Biochemist: The target is a BlaI/MecI/CopY family transcriptional regulator from Actinomycetes: MSSSVRPSALAGRYGPLELRVMECVWRDALPDVRTVHSVLVRHGSEVAYSTVKTIMERLVIKGELSREREGRRFVYAPVRTRAETEALVTRGAVDELLDRHGDLAVSFFVDRARQDPAQLARLRRMLREMEAEDGDG

The starting binder is an antibody Fv: VH: QVQLVQSGAEVKKPGASVKVSCKASGYSFTDGAIQWVRQAPGQGLEWMGEIDLYDGTTEYTENFKDRVTMTRDTSTSTVYMELSSLRSEDTAVYYCARKIIAPLPFYLPMVWGQGTLVTVSS VL: DIQMTQSPSSLSASVGDRVTITCGASENIDNVLNWYQQKPGKAPKLLIYGASSLADGVPSRFSGSGSGTDFTLTISSLQPEDFATYYCQNILSPPRTFGQGTKVEIK

Computed backbone of the complex, before any changes:
């Protein structure tokens, strides 16, 4: 059975095991290290509990997870949704291109959109929406 | 504010199909999964299946796999559950439910829709 | 498929009593289990996630314990608003089956 899934923009942001942990947390809202470890093992990962714990603690330090003490353990949650994280990564990449190349980068985006009618229609729709929100086109 | 709002009650005849909608608001639609759970009058909760909002993959229980179809429409933040070949035993309240992940301390691991009564009678 | 078996199916208790409901899983599900409260005519409400974590806004008289195949929901001092049916659910893997429910009635 085929699935229509875009490739993850996040593979460069996270190492492979980090990404599996984040995907578990984003999909299943798992509260602690033990529940994340249990789900990973059930889905075929050969990973030690201590490895998952270390990864989750590192993700807190990196600002990808947050945690609060609940009795004898920590409860974890992601700082951003998966969609918000993908948008953040994408925005950063676009910003870097614009910082380095300015108007040239914009012209390349426009030129690429002209080569794809669907992309051009999307760009036009986005521009109309921005003008409506700003009041000055 | 996270909400799941379901379509209204339906009355159907045996052999028909029903399509129940569940619209999500107040949170990103592209994360997690939405599960469907039904409850016949006076009975317990019965898990029917789920649809992954990221890639659209589905899991159904064996009891329903030949009659149920779950789909998603990301442009309207809505999932659908369609149950075909209805029988009187399918009379139940149908719930959608979703795991929601918000930054602490407002962690909400599960949110339920209000339920949709489907009555199957001749 | 993982089957969830609750005990008892119903009980009657007085305000102030300690109430214990058990849930058994047919396979090891570690601590990947939720508990729900459902009042008549309403959708279920999450009480406990991950076997022992209290959901936001749930009174501290509710607690959950257990791991593996045996789980317990405890109400330390039953209140009139706790009249409801309680369900456990396997969250580890699909099908994410529910227990059959435990109806708690106030004497």
């Amino acid at each position: 059975m085929s699935s229509s899934v875009r490739p993850s923009a996040l593979a460069g942001r996270y190492g492979p095991l980090e990404l599996r942990v984040m995907e578990c947390v984003w999909r299943d809202a798992l509260p602690d290290v033990r529940t994340v470890h249990s789900v990973l093992v059930r889905h075929g990962s050969e990973v030690a509990y201590s490895t998952v714990k270390t990864i989750m603690e590192r993700l807190v330090i990196k600002g990808e997870l947050s945690r609060e003490r609940e009795g004898r353990r920590f409860v974890y949650a992601p700082v951003r949704t998966r969609a918000e994280t993908e948008a953040l990564v994408t925005r950063g990449a676009v910003d870097e291109l614009l910082d380095r190349h300015g108007d040239l980068a914009v012209s390349f985006f426009v030129d690429r959109a002209r080569q794809d009618p669907a992309q051009l229609a999307r760009l036009r729709r986005m521009l109309r929406e921005m003008e409506a929100e700003d009041g000055d086109g | 504010q996270v909400q799941l709002v379901q379509s209204g009650a339906e009355v159907k005849k045996p052999g028909a199909s029903v399509k129940v909608s569940c619209k999500a608001s107040g949170y990103s639609f592209t994360d997690g999964a939405i599960q469907w759970v039904r409850q016949a009058p006076g009975q317990g909760l019965e898990w029917m299946g789920e649809i992954d909002l990221y890639d659209g993959t589905t899991e159904y229980t064996e009891n329903f796999k030949d009659r149920v179809t779950m789909t998603r429409d990301t442009s309207t933040s809505t999932v659908y559950m369609e149950l075909s070949s209805l029988r009187s035993e399918d009379t139940a309240v149908y719930y959608c439910a979703r795991k929601i992940i918000a930054p602490l301390p407002f962690y909400l691991p599960m949110v339920w829709g209000q339920g949709t009564l489907v009555t199957v009678s001749s | 498929d993982i089957q969830m078996t609750q005990s008892p199916s119903s009980l009657s208790a007085s305000v102030g009593d300690r109430v214990t409901i058990t849930c058994g899983a047919s396979e090891n599900i570690d601590n990947v289990l939720n508990w729900y409260q459902q009042k008549p005519g309403k959708a279920p409400k999450l009480l406990i996630y991950g076997a022992s974590s209290l959901a936001d806004g749930v009174p501290s008289r509710f607690s959950g314990s257990g791991s593996g195949t045996d789980f317990t929901l405890t109400i330390s001092s039953l209140q009139p608003e706790d009249f409801a049916t309680y369900y456990c659910q396997n969250i580890l893997s699909p099908p994410r089956t529910f227990g059959q429910g435990t109806k708690v009635e106030i004497k």

How does it sit?

Structural biologist: Heavy CDR3 lies against the target's A29 loop and neighbouring strands, flanked by light-chain contacts with the R34–R42 helix and heavy-chain contacts with R27 and T81–E86. Numbering runs sequentially along each chain; binder residues are labelled heavy or light, and the rest are the target's. Both the structures and the effects of mutations come from computation, not measurement.

Biochemist: The first mutant is heavy T57G/L104V with light E27K. Heavy T57 has no steady contact, heavy L104 rests on R67, E68, V75 and A77, and light E27 pairs with R42. Does this undermine the starting design?

Structural biologist: Yes, predicted binding weakens, so the start remains the incumbent. No reliable pose emerges, but lysine may repel R42.

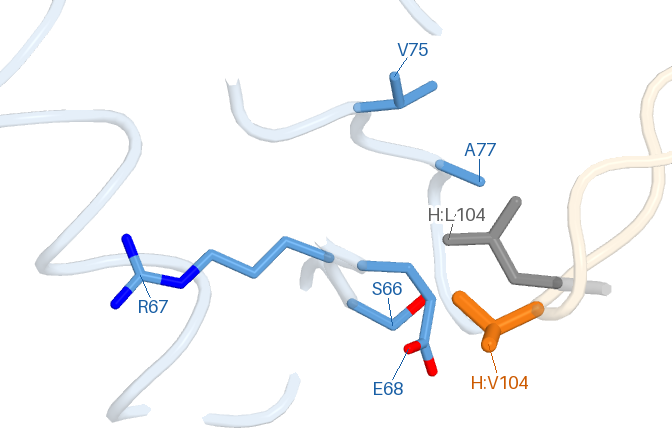
Heavy L104V near target R67, E68, V75 and A77, with the old side chain gray, the new orange and target residues blue. Each close-up shows one of several predicted models, with close polar atoms joined by dashes; only those that persist from model to model count as bonds in the text.

Biochemist: Light L92 lies against S38, V39 and R42. Does light L92F help or hurt, alongside heavy L104G at the strands?

Structural biologist: It hurts badly in the prediction, leaving the pose uncertain. Phenylalanine may fit the helix poorly, though glycine also removes packing.

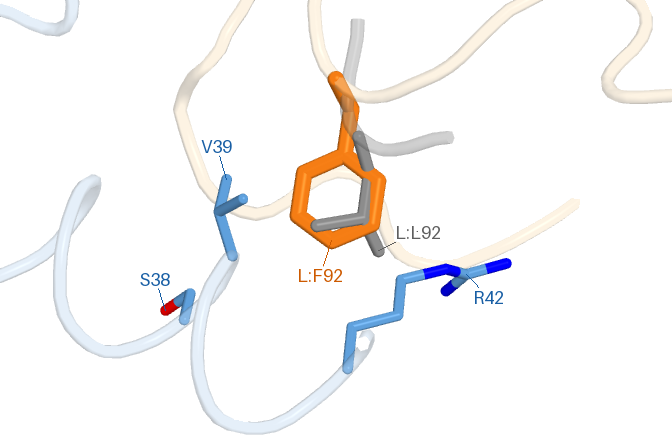
Light L92F beside target S38, V39 and R42.

Biochemist: Heavy Y54 leans on R82 and hydrogen-bonds to E86. True or false: heavy Y54A, with light L92D at the helix, changes binding very little.

Structural biologist: False; predicted binding deteriorates sharply. Without a dependable pose, I can only suspect that burying aspartate against V39 is costly.

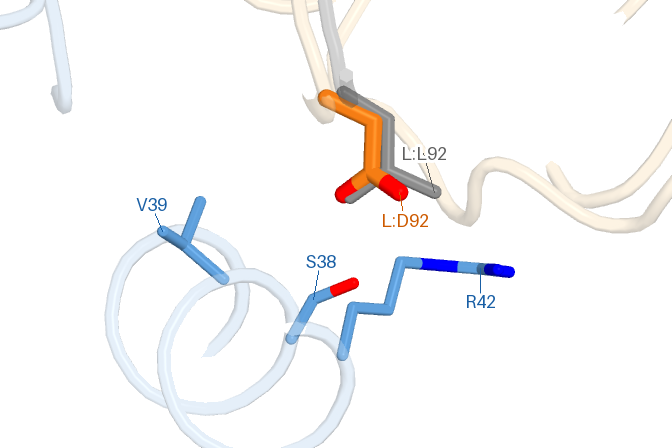
Light L92D beside target S38, V39 and R42.

Biochemist: Heavy S28 grazes A83, and light G50 grazes P31 and R73. Does heavy S28I with light G50S tighten or loosen the modelled complex?

Structural biologist: Neither appreciably, so the incumbent stays. Isoleucine finds no steady partner and serine only skims the surface. A new salt bridge from light D30 to R34 may offset light S53's lost hydrogen bond to E70.

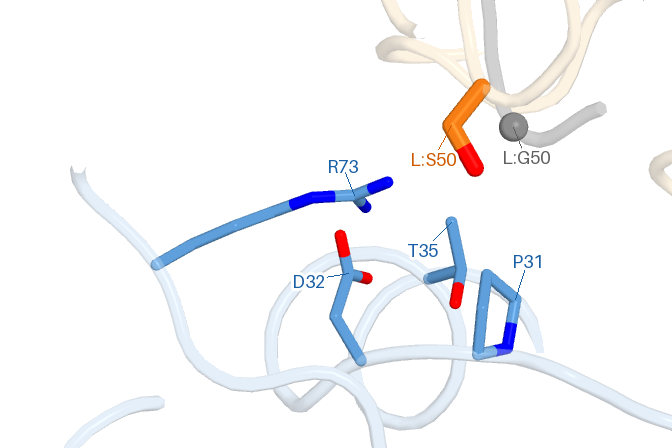
Light G50S near target P31, T35 and R73.

Biochemist: Heavy K99 bonds to D28's backbone and carboxylate. True or false: heavy Y54A/K99M/L104G, which also alters the E86 and strand contacts, would cost binding.

Structural biologist: True, much predicted binding is lost, and the placement is unreliable. Methionine cannot supply lysine's polar bonds, but three contact sites change together.

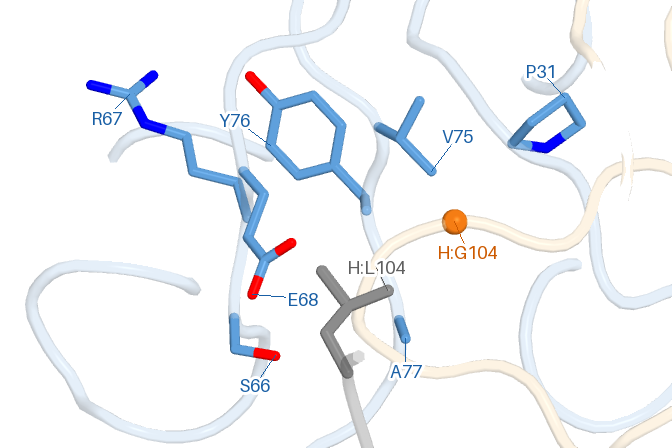
Heavy L104G, overlaid on the incumbent's pose, near target R67, E68, V75 and A77.

Biochemist: Heavy Y107 hydrogen-bonds to A29's backbone, and heavy Y54 touches R82 and E86. Does heavy Y54R/Y107K undermine the incumbent?

Structural biologist: Yes, computed binding falls, with no convincing pose. Arginine may repel R82, and lysine may fail to reproduce tyrosine's fit against A29.

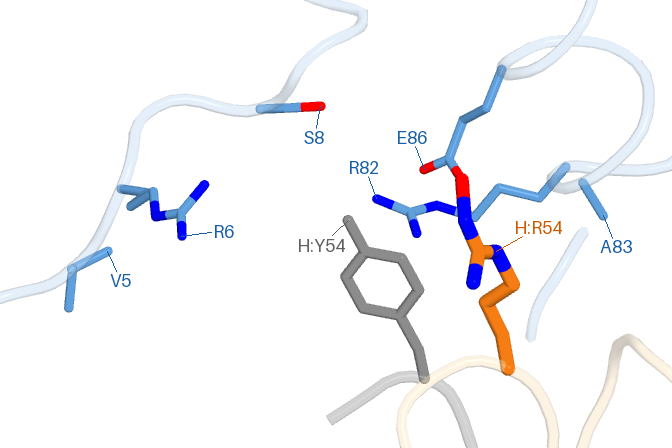
Heavy Y54R near target R6, R82 and E86.

Biochemist: Heavy P105 brushes E68, and light N31 rests on R34. Does heavy P105H with light N31D help or hurt?

Structural biologist: It hurts predicted binding greatly. The pose is unresolved, so contacts offer no explanation. Aspartate looks compatible with R34, but losing proline might unsettle the loop.

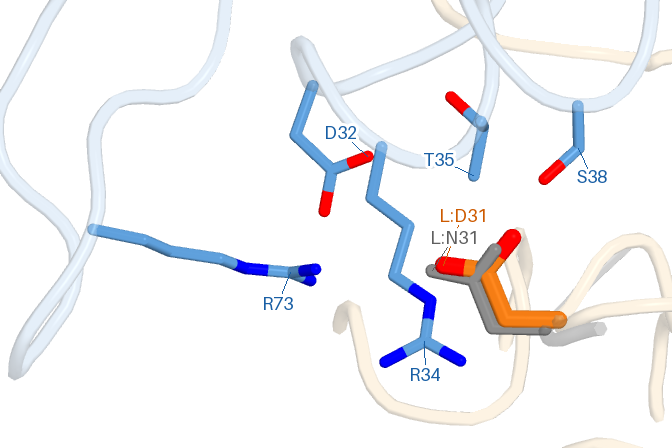
Light N31D, overlaid on the incumbent's pose, near target D32, R34 and T35.

Biochemist: Heavy A102 just reaches A77, as light S52 does R73. True or false: heavy A102K with light S52P changes binding very little.

Structural biologist: False; predicted binding improves, making this the incumbent. Lysine skims A77 and P78, and proline skims R73. Such faint contacts do not explain the gain.

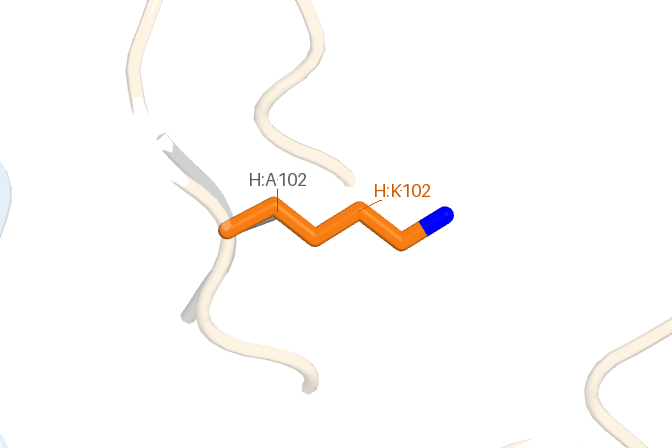
Close-up of heavy A102K.

Biochemist: Heavy K102P/L104Q/Y107L replaces that lysine, the leucine on the strands and the tyrosine on A29. Does the modelled complex tighten or loosen?

Structural biologist: It loosens greatly, with no trustworthy pose. Proline may distort the loop, and a leucine side chain cannot hydrogen-bond to A29.

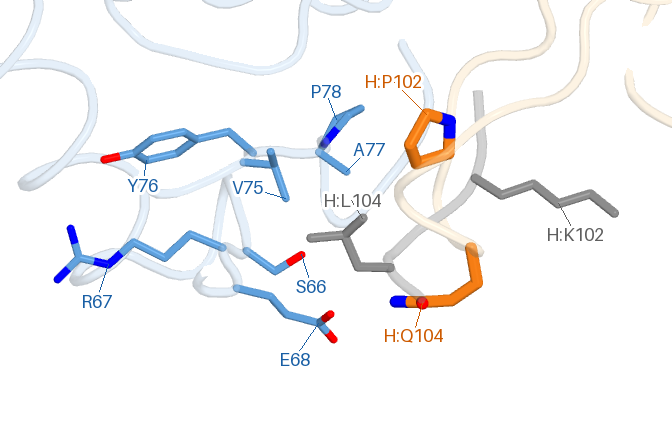
Heavy K102P/L104Q, overlaid on the incumbent's pose, near target R67, E68, A77 and P78.

Biochemist: Heavy Y54 still contacts R82 and E86, while light N31 now brushes D32, R34, T35 and R73. True or false: heavy Y54G with light N31W would cost binding.

Structural biologist: False; it gains predicted binding and becomes the incumbent. Glycine has no steady contact, tryptophan grazes R34 and T35, and light I2 leaves R42. That hardly explains the gain, but the tyrosine is evidently dispensable here.

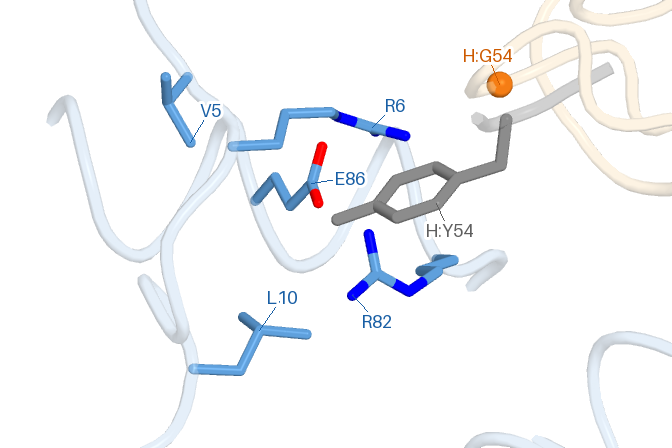
Heavy Y54G near target R6, R82 and E86.

Biochemist: Heavy G54 lacks a partner, heavy L104 lies on R67, E68, Y76 and A77, and heavy P109 brushes A29. Does heavy G54Y/L104S/P109R undermine what the incumbent does well?

Structural biologist: No, it builds on it in the prediction, and all three mutations carry forward. Tyrosine regains R82 and E86, serine hydrogen-bonds to S66, and arginine has no steady contact. Heavy I101 adds P31 and A77, while some packing elsewhere goes, including heavy Y27 on T81. Heavy CDR3 may be reseating, though no single mutation can take the credit.

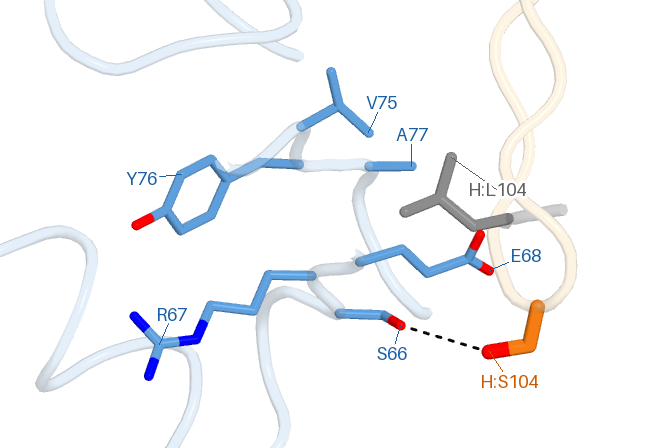
Heavy L104S near target S66, R67, E68 and A77.

Biochemist: Heavy D52 forms a salt bridge with R27, and light R96 now forms one with D28. Does heavy D52N with light R96A help or hurt?

Structural biologist: It hurts computed binding. Asparagine scarcely reaches R27, and alanine has no steady partner. Losing both bridges probably outweighs a new backbone hydrogen bond between heavy G32 and W26.

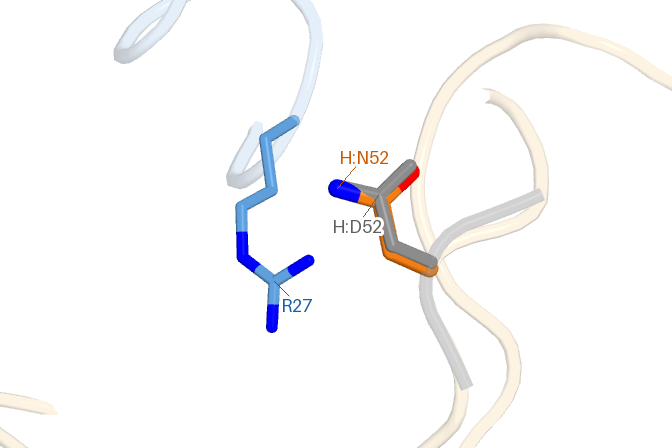
Heavy D52N beside target R27.

Biochemist: Heavy P103 sits on A77 and V79, and heavy L108 on P31. Heavy F106 nestles among P31, E68, V75, Y76 and A77, with a backbone hydrogen bond to E68. True or false: heavy P103F/F106M/L108E changes binding very little.

Structural biologist: False; predicted binding deteriorates severely, and no clear pose remains. This largely nonpolar patch probably tolerates the altered shapes and added charge poorly.

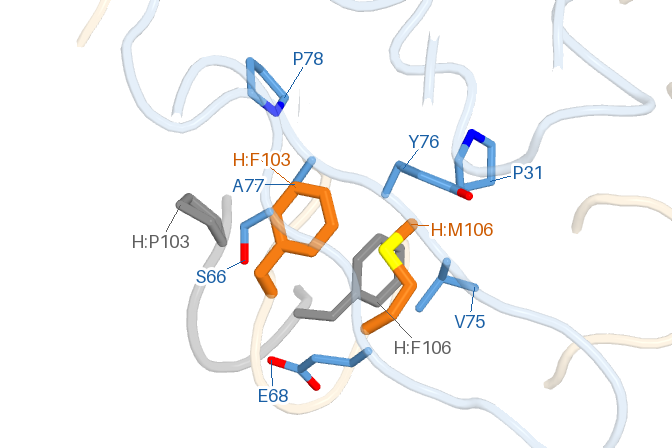
Heavy P103F/F106M, overlaid on the incumbent's pose, near target P31, E68, V75 and A77.

Biochemist: Heavy D52G/F106W with light L92F changes the R27 bridge, that same patch and the helix contact. Does the modelled complex tighten or loosen?

Structural biologist: It loosens greatly. The bridge disappears, tryptophan loses P31 and the E68 hydrogen bond, and phenylalanine keeps only S38. Heavy I101 also loses P31 and P78, and heavy S104 loses S66, suggesting that the larger rings displace the loops.

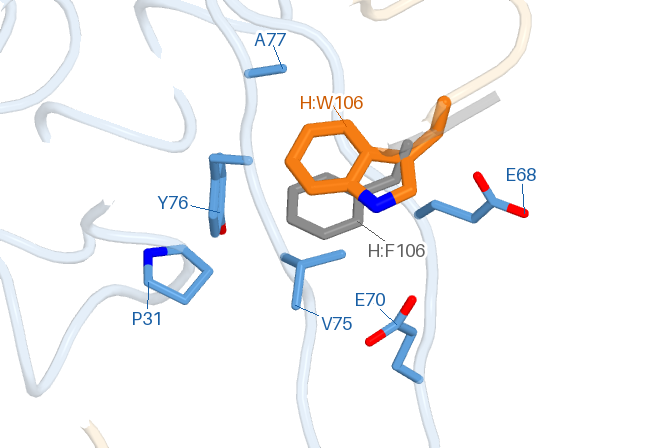
Heavy F106W among target P31, E68, V75, Y76 and A77.

Biochemist: Heavy D31 hydrogen-bonds to T81 and the backbone of R82 and A83. True or false: heavy D31N, with light L92Y/R96D at the helix and D28, would cost binding.

Structural biologist: True, the predicted loss is large. The pose is uncertain, but the new aspartate may repel D28, and tyrosine may crowd the helix.

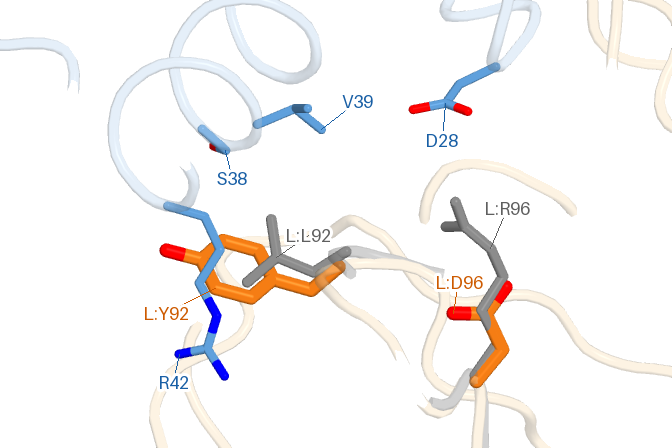
Light L92Y/R96D, overlaid on the incumbent's pose, near target D28, S38, V39 and R42.

Biochemist: Heavy Y54 hydrogen-bonds to E86, and light S53 to E70 and R73. Does heavy Y54F with light S53E undermine the incumbent?

Structural biologist: No, it roughly keeps pace in the prediction, and the incumbent stays. Phenylalanine lies against R82, A83 and E86 without the hydrogen bond. Glutamate pairs with R73 but approaches E70, so attraction and repulsion may cancel.

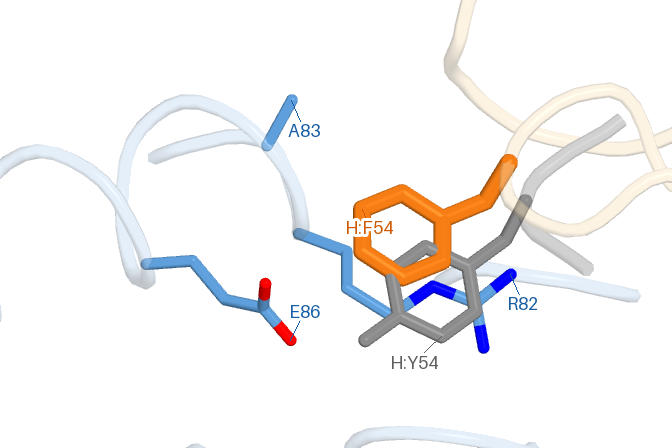
Heavy Y54F beside target R82, A83 and E86.

Biochemist: Which design comes out best?

Structural biologist: The one carrying heavy A102K/L104S/P109R and light N31W/S52P, predicted to bind far better than the start: VH: QVQLVQSGAEVKKPGASVKVSCKASGYSFTDGAIQWVRQAPGQGLEWMGEIDLYDGTTEYTENFKDRVTMTRDTSTSTVYMELSSLRSEDTAVYYCARKIIKPSPFYLRMVWGQGTLVTVSS VL: DIQMTQSPSSLSASVGDRVTITCGASENIDWVLNWYQQKPGKAPKLLIYGAPSLADGVPSRFSGSGSGTDFTLTISSLQPEDFATYYCQNILSPPRTFGQGTKVEIK

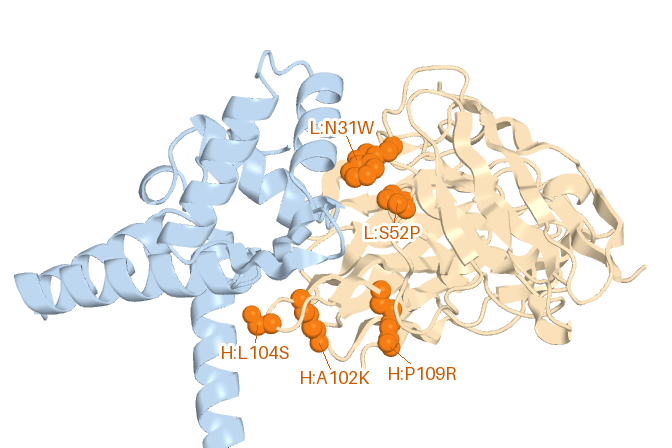
The final complex, with the target pale blue, the binder pale orange and side chains that differ from the start as orange spheres.

Biochemist: What does this target want from a binder?

Structural biologist: The predictions favor a nonpolar centre, with heavy I101, P103, F106 and L108 covering the target's P31 and V75–V79 surface. Around it they favor complementary charges: heavy D52 against R27, light R96 against D28 and light E27 against R42. Heavy D31, K99 and S104 supply hydrogen bonds, while light W31, V32 and L92 lie along the helix.

Heavy position 54 is more forgiving, and heavy 104 can be small and polar in a suitable loop. Because mutations come in groups, individual blame remains an inference. Still, the predictions favor keeping leucine at light 92, where every mutant with an aromatic or acidic replacement fares far worse, and avoiding broken salt bridges or extra bulk and charge in the nonpolar centre.